Designing a minibinder for a Cytophagales carbonic anhydrase

The target is a carbonic anhydrase from Cytophagales: MSILSYPKIEEYQLPHKNILVISCIDLRLTDNLLHFLHHDNLHNRYDHFALAGTSLCTHAAHEHRHRFDPQALKTYDHFKPWKTTLDHHLAIAVKLHDIKDVYIIEHEDCGAYKEFLIDGTGTFSSREEEYQCHKEFALTLAREIHTKPFPKEVVKGNEIVLENHQLNVHCFFIDLRGNVRLMDSLT

The starting binder is: MSDVLSPKDEKIARFIIRAYKENLGNDVDMDDFLNSVYTYFRFFRKKFKFTKEFREELEEIYREIMQ

Structure prediction before any mutation:
């Protein structure tokens, strides 16, 4: 009765260090989000960045701008301030907490999708259509984060060389009951 | 005084564009490269002033590497 469906631990690499969690501001899912993070043994081991739509209003908005309501794009300056703020928090989490992993937590019934996507396309006729739409935006952001270079100085013998601090990105979809699906894991 | 790229800053900028090219091939957007450099210098190098000349040097590095 109380058993929730979560991804199997073999399906993705569990983080060993603190992570950054990117999620939505939707208050209905706060406890379910915490329960999932605790299932992954992340009690007090995450920084948290929440924004409306999770991945929607980030780099993904630029990539998929043709899918947005033109008035929303104009009103929010193509969500450039939101993307910039996320990029800055990502850099801070890397610098101050040496994170290696990012969780992107998409969720069912997102109001930002309904508000910002063109011609009602953010209201879905099926749960699978909703999931696939969220996955498309989440993976766009995930690839941007995963490929973003973070130079770091590493001592190799007597020399200091540059290596890339590459971030692993794990994308999940949580429904209103708290069940979680793995969308993809970029490592 | 002009904020041109120091040798270390140039090395870092070249590292960033090479890492992008390795992962994305010819699909690297100039603005993504510039934004990553600015963010890195702001937070890891505490450089906060980015002149037109500084941008032009970065754009030249982009064009050199992406050819």
């Amino acid at each position: 009765m109380s058993i929730l469906s979560y991804p199997k631990i073999e399906e993705y690499q569990l983080p060993h260090k603190n992570i950054l969690v990117i999620s939505c501001i939707d208050l209905r899912l706060t406890d379910n989000l915490l329960h999932f993070l605790h299932h992954d043994n992340l009690h007090n081991r995450y920084d948290h960045f929440a924004l409306a739509g999770t991945s929607l209003c980030t780099h993904a908005a630029h990539e998929h701008r043709h899918r947005f309501d033109p008035q929303a794009l104009k009103t929010y300056d193509h969500f450039k301030p939101w993307k910039t703020t996320l990029d800055h928090h990502l850099a801070i989490a890397v610098k101050l907490h040496d994170i290696k992993d990012v969780y992107i937590i998409e969720h069912e019934d997102c109001g930002a999708y309904k508000e910002f996507l063109i011609d009602g396309t953010g209201t879905f006729s099926s749960r699978e259509e909703e999931y696939q739409c969220h996955k498309e935006f989440a993976l766009t952001l995930a690839r941007e984060i995963h490929t973003k270079p973070f130079p770091k100085e590493v001592v190799k013998g007597n020399e200091i060389v540059l290596e890339n601090h590459q971030l692993n990105v794990h994308c999940f979809f949580i429904d209103l009951r708290g069940n979680v699906r793995l969308m993809d894991s970029l490592t | 005084m002009s904020d041109v790229l120091s040798p270390k800053d140039e090395k870092i900028a070249r590292f960033i564009i090479r890492a992008y090219k390795e992962n994305l091939g010819n699909d690297v957007d100039m603005d993504d490269f510039l934004n990553s450099v600015y963010t890195y210098f702001r937070f890891f190098r505490k450089k906060f002033k980015f002149t037109k000349e500084f941008r032009e040097e970065l754009e030249e590095i982009y064009r050199e590497i992406m050819q």

All structures and effects on binding here are a model's predictions, presumably reasonable guesses, and none has been measured.

Problem 1. How does the binder fare with F15Y in helix 1 and F43H in helix 2?

Solution. The variant ranks lower, so the start remains the running best. Y15 keeps the phenylalanine's packing on target P151 and L162 and hydrogen-bonds to the backbone of N164, but lets go of E163. H43 still rests on target A91 and I92, trading packing on H88 for a hydrogen bond. The added polar bonds may not repay the cost of taking those groups out of water.

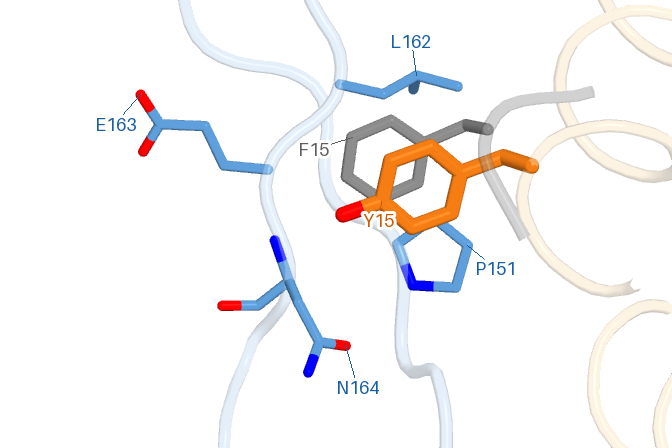
Binder change F15Y beside target P151, L162, E163 and N164, with the old side chain gray, the new one orange and target residues blue. In every panel, a dashed line is a polar contact in that particular model; the description keeps to bonds found in a majority of the models.

Problem 2. What happens with K8L, A19D and Y20H, all in helix 1?

Solution. This is a much poorer predicted binder, and the model cannot place it reliably. In the running best, K8 forms a salt bridge with target E153, A19 sits against P149, and Y20 lies on K148 and P149. Leucine cannot form that bridge, aspartate brings charge to a nonpolar proline, and histidine offers a smaller ring. Any of these could contribute.

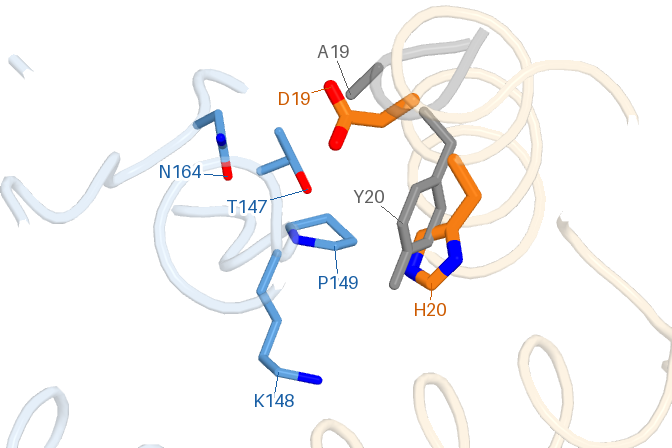
Y20H and A19D with target T147, K148, P149 and N164.

Problem 3. What do T39N and Y40L do in helix 2?

Solution. They make the design rank far lower. N39 packs on and hydrogen-bonds to target H88, which threonine only brushed, but L40 hardly reaches P151, where the tyrosine rested. Binder F43 also loses target A91 and its backbone hydrogen bond to K95, while binder I16 leaves P149. The tyrosine may help seat both helices.

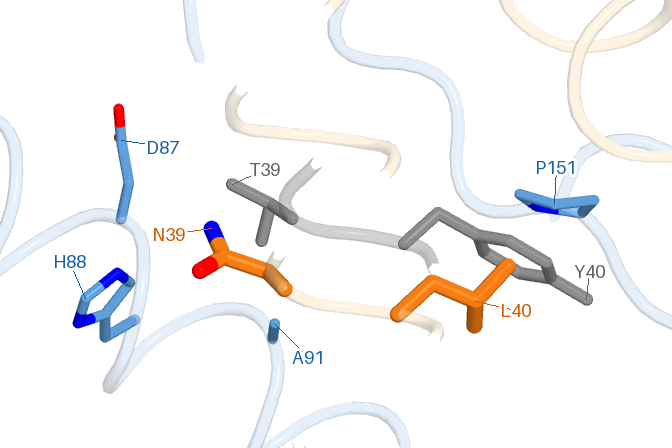
T39N and Y40L with target D87, H88, A91 and P151.

Problem 4. How does a variant with F15H, Y20H and F43M compare?

Solution. It ranks far lower, with no dependable bound arrangement. The original rings each cover a patch of the target: F15 on P151 and L162 through N164, Y20 on K148 and P149, and F43 on H88, A91 and I92. Smaller, polar histidines and a flexible methionine probably cover these less well, though their effects cannot be separated.

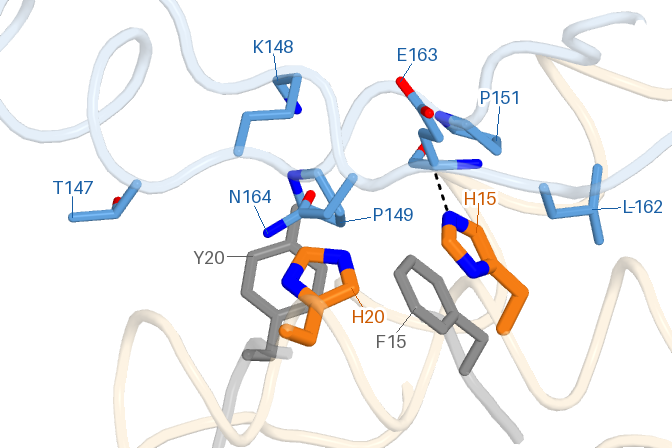
F15H and Y20H with target T147, K148, P149, P151 and L162 through N164.

Problem 5. What follows from R18K and A19T in helix 1, with R55K in helix 3?

Solution. The result is a better predicted binder and becomes the running best, carrying all three changes forward. T19 keeps the alanine's contact with target P149 and also reaches N164, while binder N23 gains a hydrogen bond to the backbone of target T147. Positions 18 and 55 make no lasting target contact before or after. Threonine's extra bulk plausibly fills a gap, but it is not tested alone.

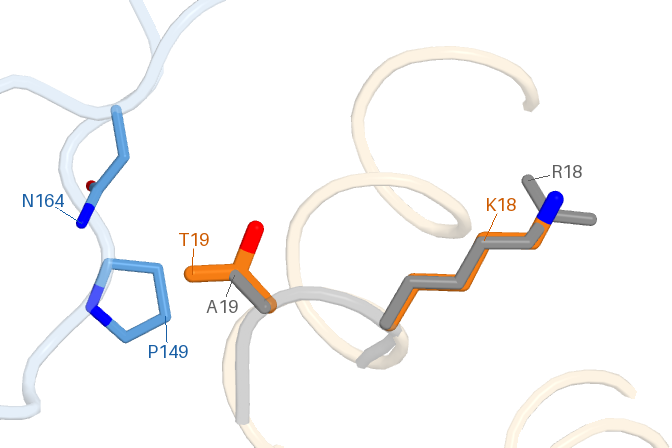
A19T and R18K with target P149 and N164.

Problem 6. Where do K11P and F15V in helix 1, plus N35E in helix 2, leave the design?

Solution. They leave it ranking far lower, and its placement is uncertain. In the running best, K11 leans on target L162, F15 spans P151 and L162 through N164, and N35 hydrogen-bonds to D87. Proline tends to disrupt a helix, valine is much shorter than phenylalanine, and glutamate could repel D87, so there are several plausible causes.

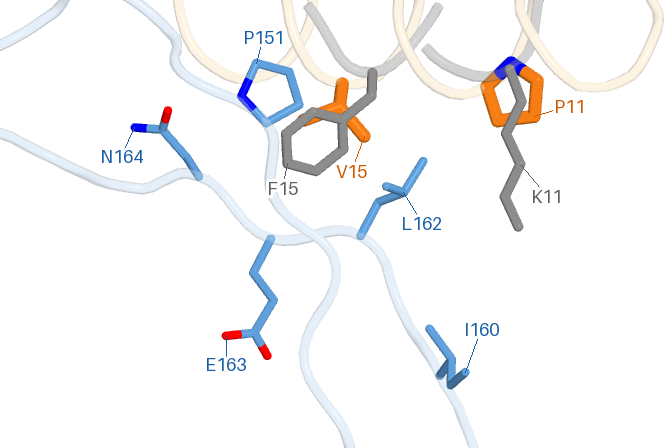
F15V and K11P with target P151, I160 and L162 through N164.

Problem 7. How does the binder respond to I12M and F15V in helix 1?

Solution. It becomes a much poorer predicted binder, with no trustworthy position on the target. I12 only grazes target P151 and L162, whereas F15 packs on both and on E163 and N164. Since variant 6 shares F15V, losing the ring is the likelier cause, although neither variant isolates it.

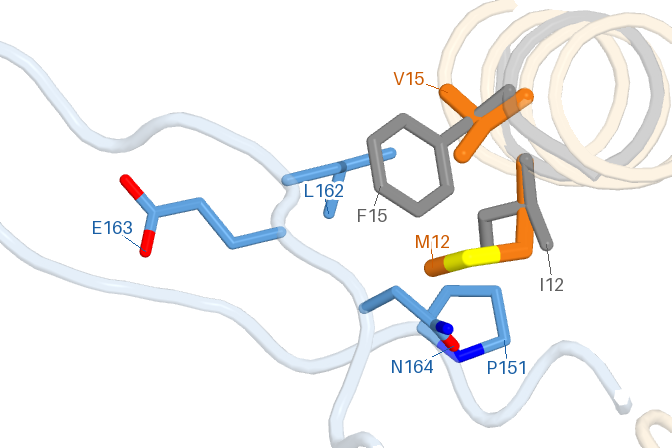
F15V and I12M with target P151, L162, E163 and N164.

Problem 8. What is the effect of F43N and F44M in helix 2?

Solution. The design ranks lower. N43 keeps the backbone hydrogen bond to target K95, which needs no particular side chain, but gives up the packing on H88, A91 and I92. F44 lay against target V94 and K95, while M44 only skims K95. A new salt bridge from binder D32 to target K83 apparently cannot make up for the lost packing.

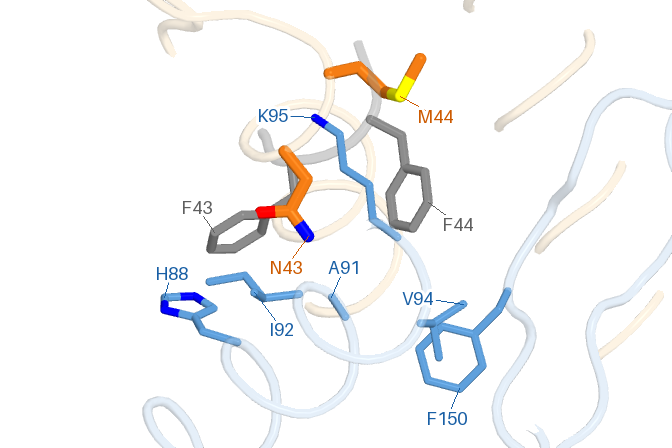
F43N and F44M with target H88, A91, I92, V94, K95 and F150.

Problem 9. How do M1G at the binder's N-terminus and N23A in helix 1 affect the ranking?

Solution. This variant ranks higher, and both changes enter the running best. A23 still packs on target T147 but lacks the asparagine's hydrogen bond to its backbone. Position 1 stays clear of the target. The contacts do not explain the gain, though alanine favors helices and may steady helix 1.

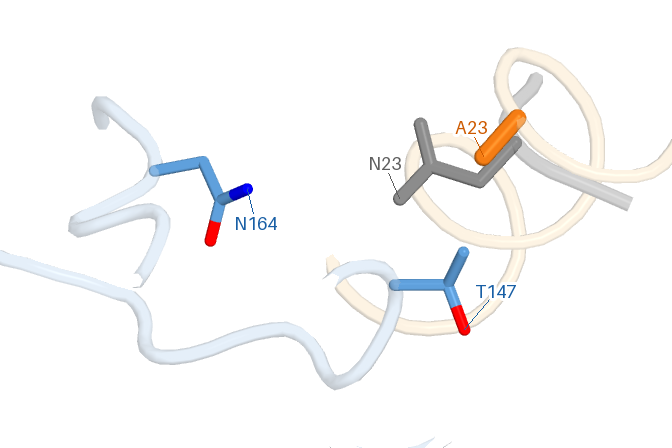
N23A with target T147 and N164.

Problem 10. What comes of K8R in helix 1 and F33A in helix 2?

Solution. A poorer predicted binder results. R8 preserves the salt bridge to target E153, and position 33 has no regular target contact in either form. Binder K11 and I12 gain contacts with target I160 and L162, respectively, while binder L24 comes off T147. Removing the large F33 might loosen the binder's own core, but that is an inference.

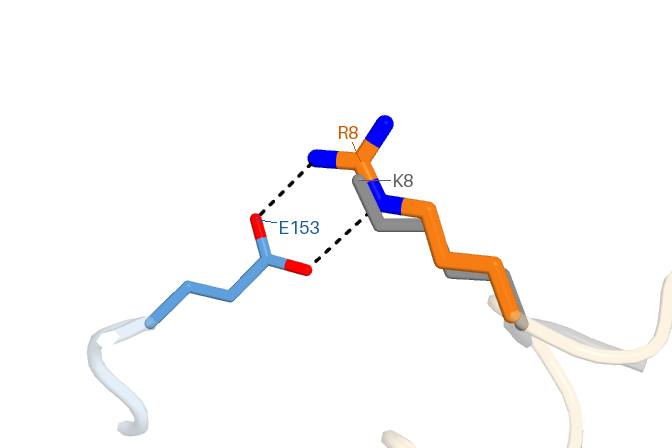
K8R with target E153.

Problem 11. How does the design do with P7K and K8R in helix 1 and F50P in a loop?

Solution. It ranks below the running best. R8 again pairs with target E153, and neither position 7 nor 50 engages the target. Binder I12 gains packing on target L162, and binder K46 is no longer near the like charge of target K95. Both look helpful, so the contacts leave the drop unexplained.

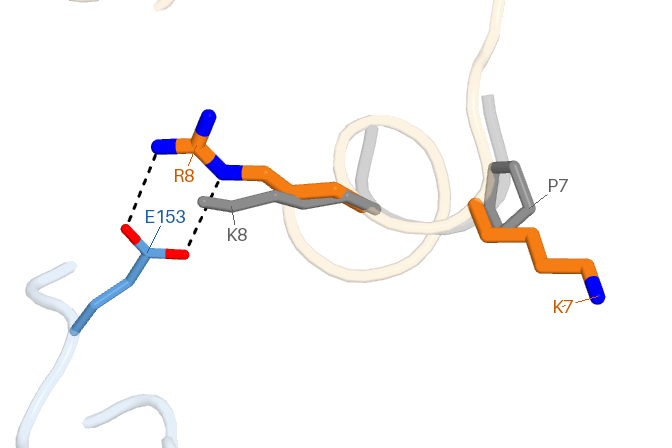
K8R and P7K with target E153.

Problem 12. What happens with K11L and A23N in helix 1 and Y40M in helix 2?

Solution. The variant is a poorer predicted binder. L11 and M40 keep their predecessors' contacts with target L162 and P151, and N23 restores the hydrogen bond to the T147 backbone. However, binder F43 loses target A91, I92 and its bond to K95, although binder F44 picks up A91. Variant 3 disturbed F43 similarly, suggesting that Y40 helps position it.

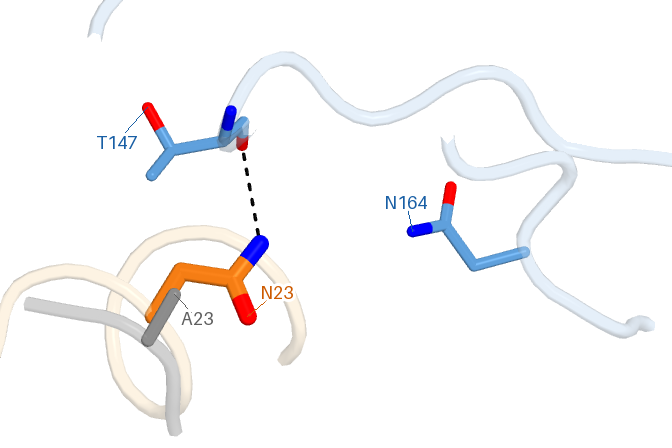
A23N with target T147 and N164.

Problem 13. How do K11W and L24N in helix 1, together with Y40L in helix 2, compare?

Solution. The combination ranks far lower. W11 extends the lysine's contact with target L162 to I160 and V161, and L40 here reaches F150 as well as P151. N24, though, scarcely meets target T147, where leucine packed. That loss, or the missing Y40 ring, may outweigh the broader contact elsewhere.

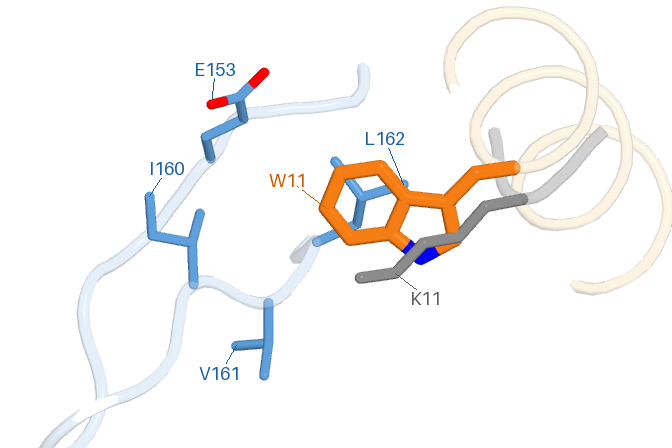
K11W with target E153, I160, V161 and L162.

Problem 14. What do L24N in helix 1 and R42H and F44L in helix 2 produce?

Solution. They produce a much poorer predicted binder. N24 leaves target T147, H42 loses the arginine's faint contact with H88, and L44 drops V94 and only brushes K95. Binder F43 loses its backbone bond to K95, and binder D27 ends up near target E63, another negative charge. Thinner nonpolar packing in both helices is a plausible cause.

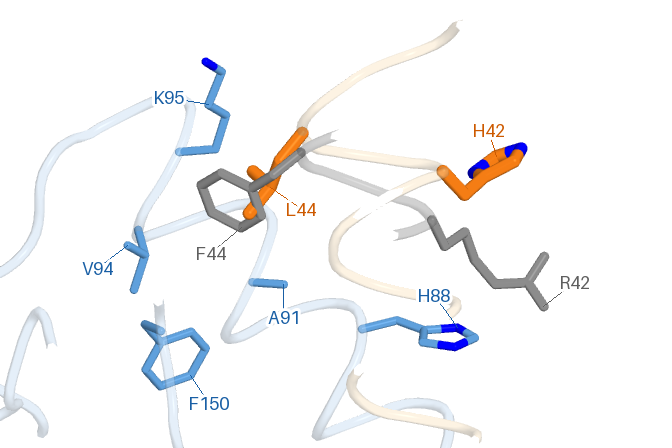
F44L and R42H with target H88, A91, V94, K95 and F150.

Problem 15. How does the binder fare with F15Y and Y20N in helix 1 and S36L in helix 2?

Solution. It ranks far lower. Y15 again hydrogen-bonds to the backbone of target N164, but both it and binder T19 stop packing on that residue. N20 keeps target P149 and loses K148, whose long side chain suits an aromatic neighbor. S36 grazed both, and L36 grazes only K148. The missing Y20 ring probably contributes.

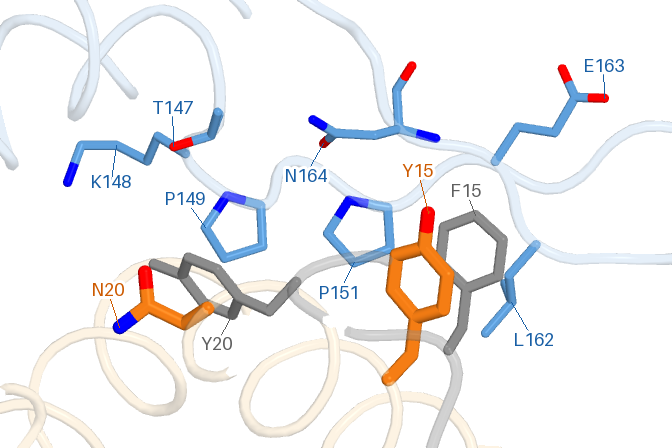
F15Y and Y20N with target T147, K148, P149, P151 and L162 through N164.

The best design overall is variant 9, which carries M1G, R18K, A19T, N23A and R55K. It is a better predicted binder than the start, and its interface is modelled with confidence.

Its sequence is: GSDVLSPKDEKIARFIIKTYKEALGNDVDMDDFLNSVYTYFRFFRKKFKFTKEFKEELEEIYREIMQ

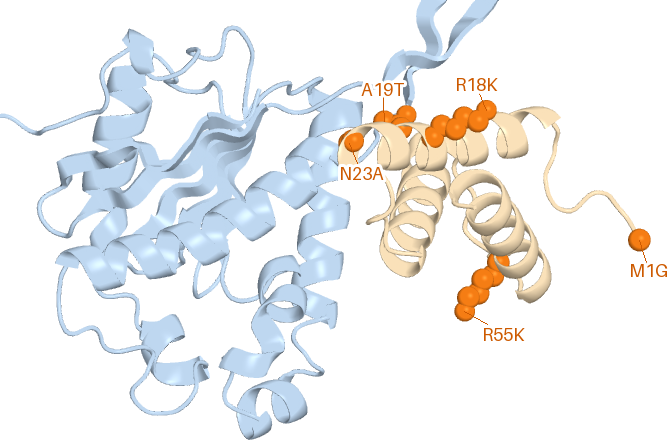
The whole final complex, with the target pale blue, the binder pale orange and side chains that differ from the start as orange spheres.

The predictions favor broad, largely nonpolar packing on this target, though every variant combines changes, so single positions are judged by inference. In binder helix 1, they favor phenylalanine at 15 across target P151 and L162 through N164, isoleucine at 16 on P149 and P151, and tyrosine at 20 along K148 and P149. Small side chains suit 19 and 23, with threonine against target P149 and N164 and alanine against T147, where leucine 24 also packs. Lysines at 8 and 11 supply a salt bridge to target E153 and packing on L162.

In binder helix 2, the predictions favor aromatic rings: Y40 on target P151, F43 on H88, A91 and I92 with its backbone bonded to K95, and F44 on V94 and K95. They disfavor variants that replace these rings or those at 15 and 20, make position 24 polar, or trade packing for hydrogen bonds. Large residues away from the interface, such as binder F33 and F50, also appear worth keeping.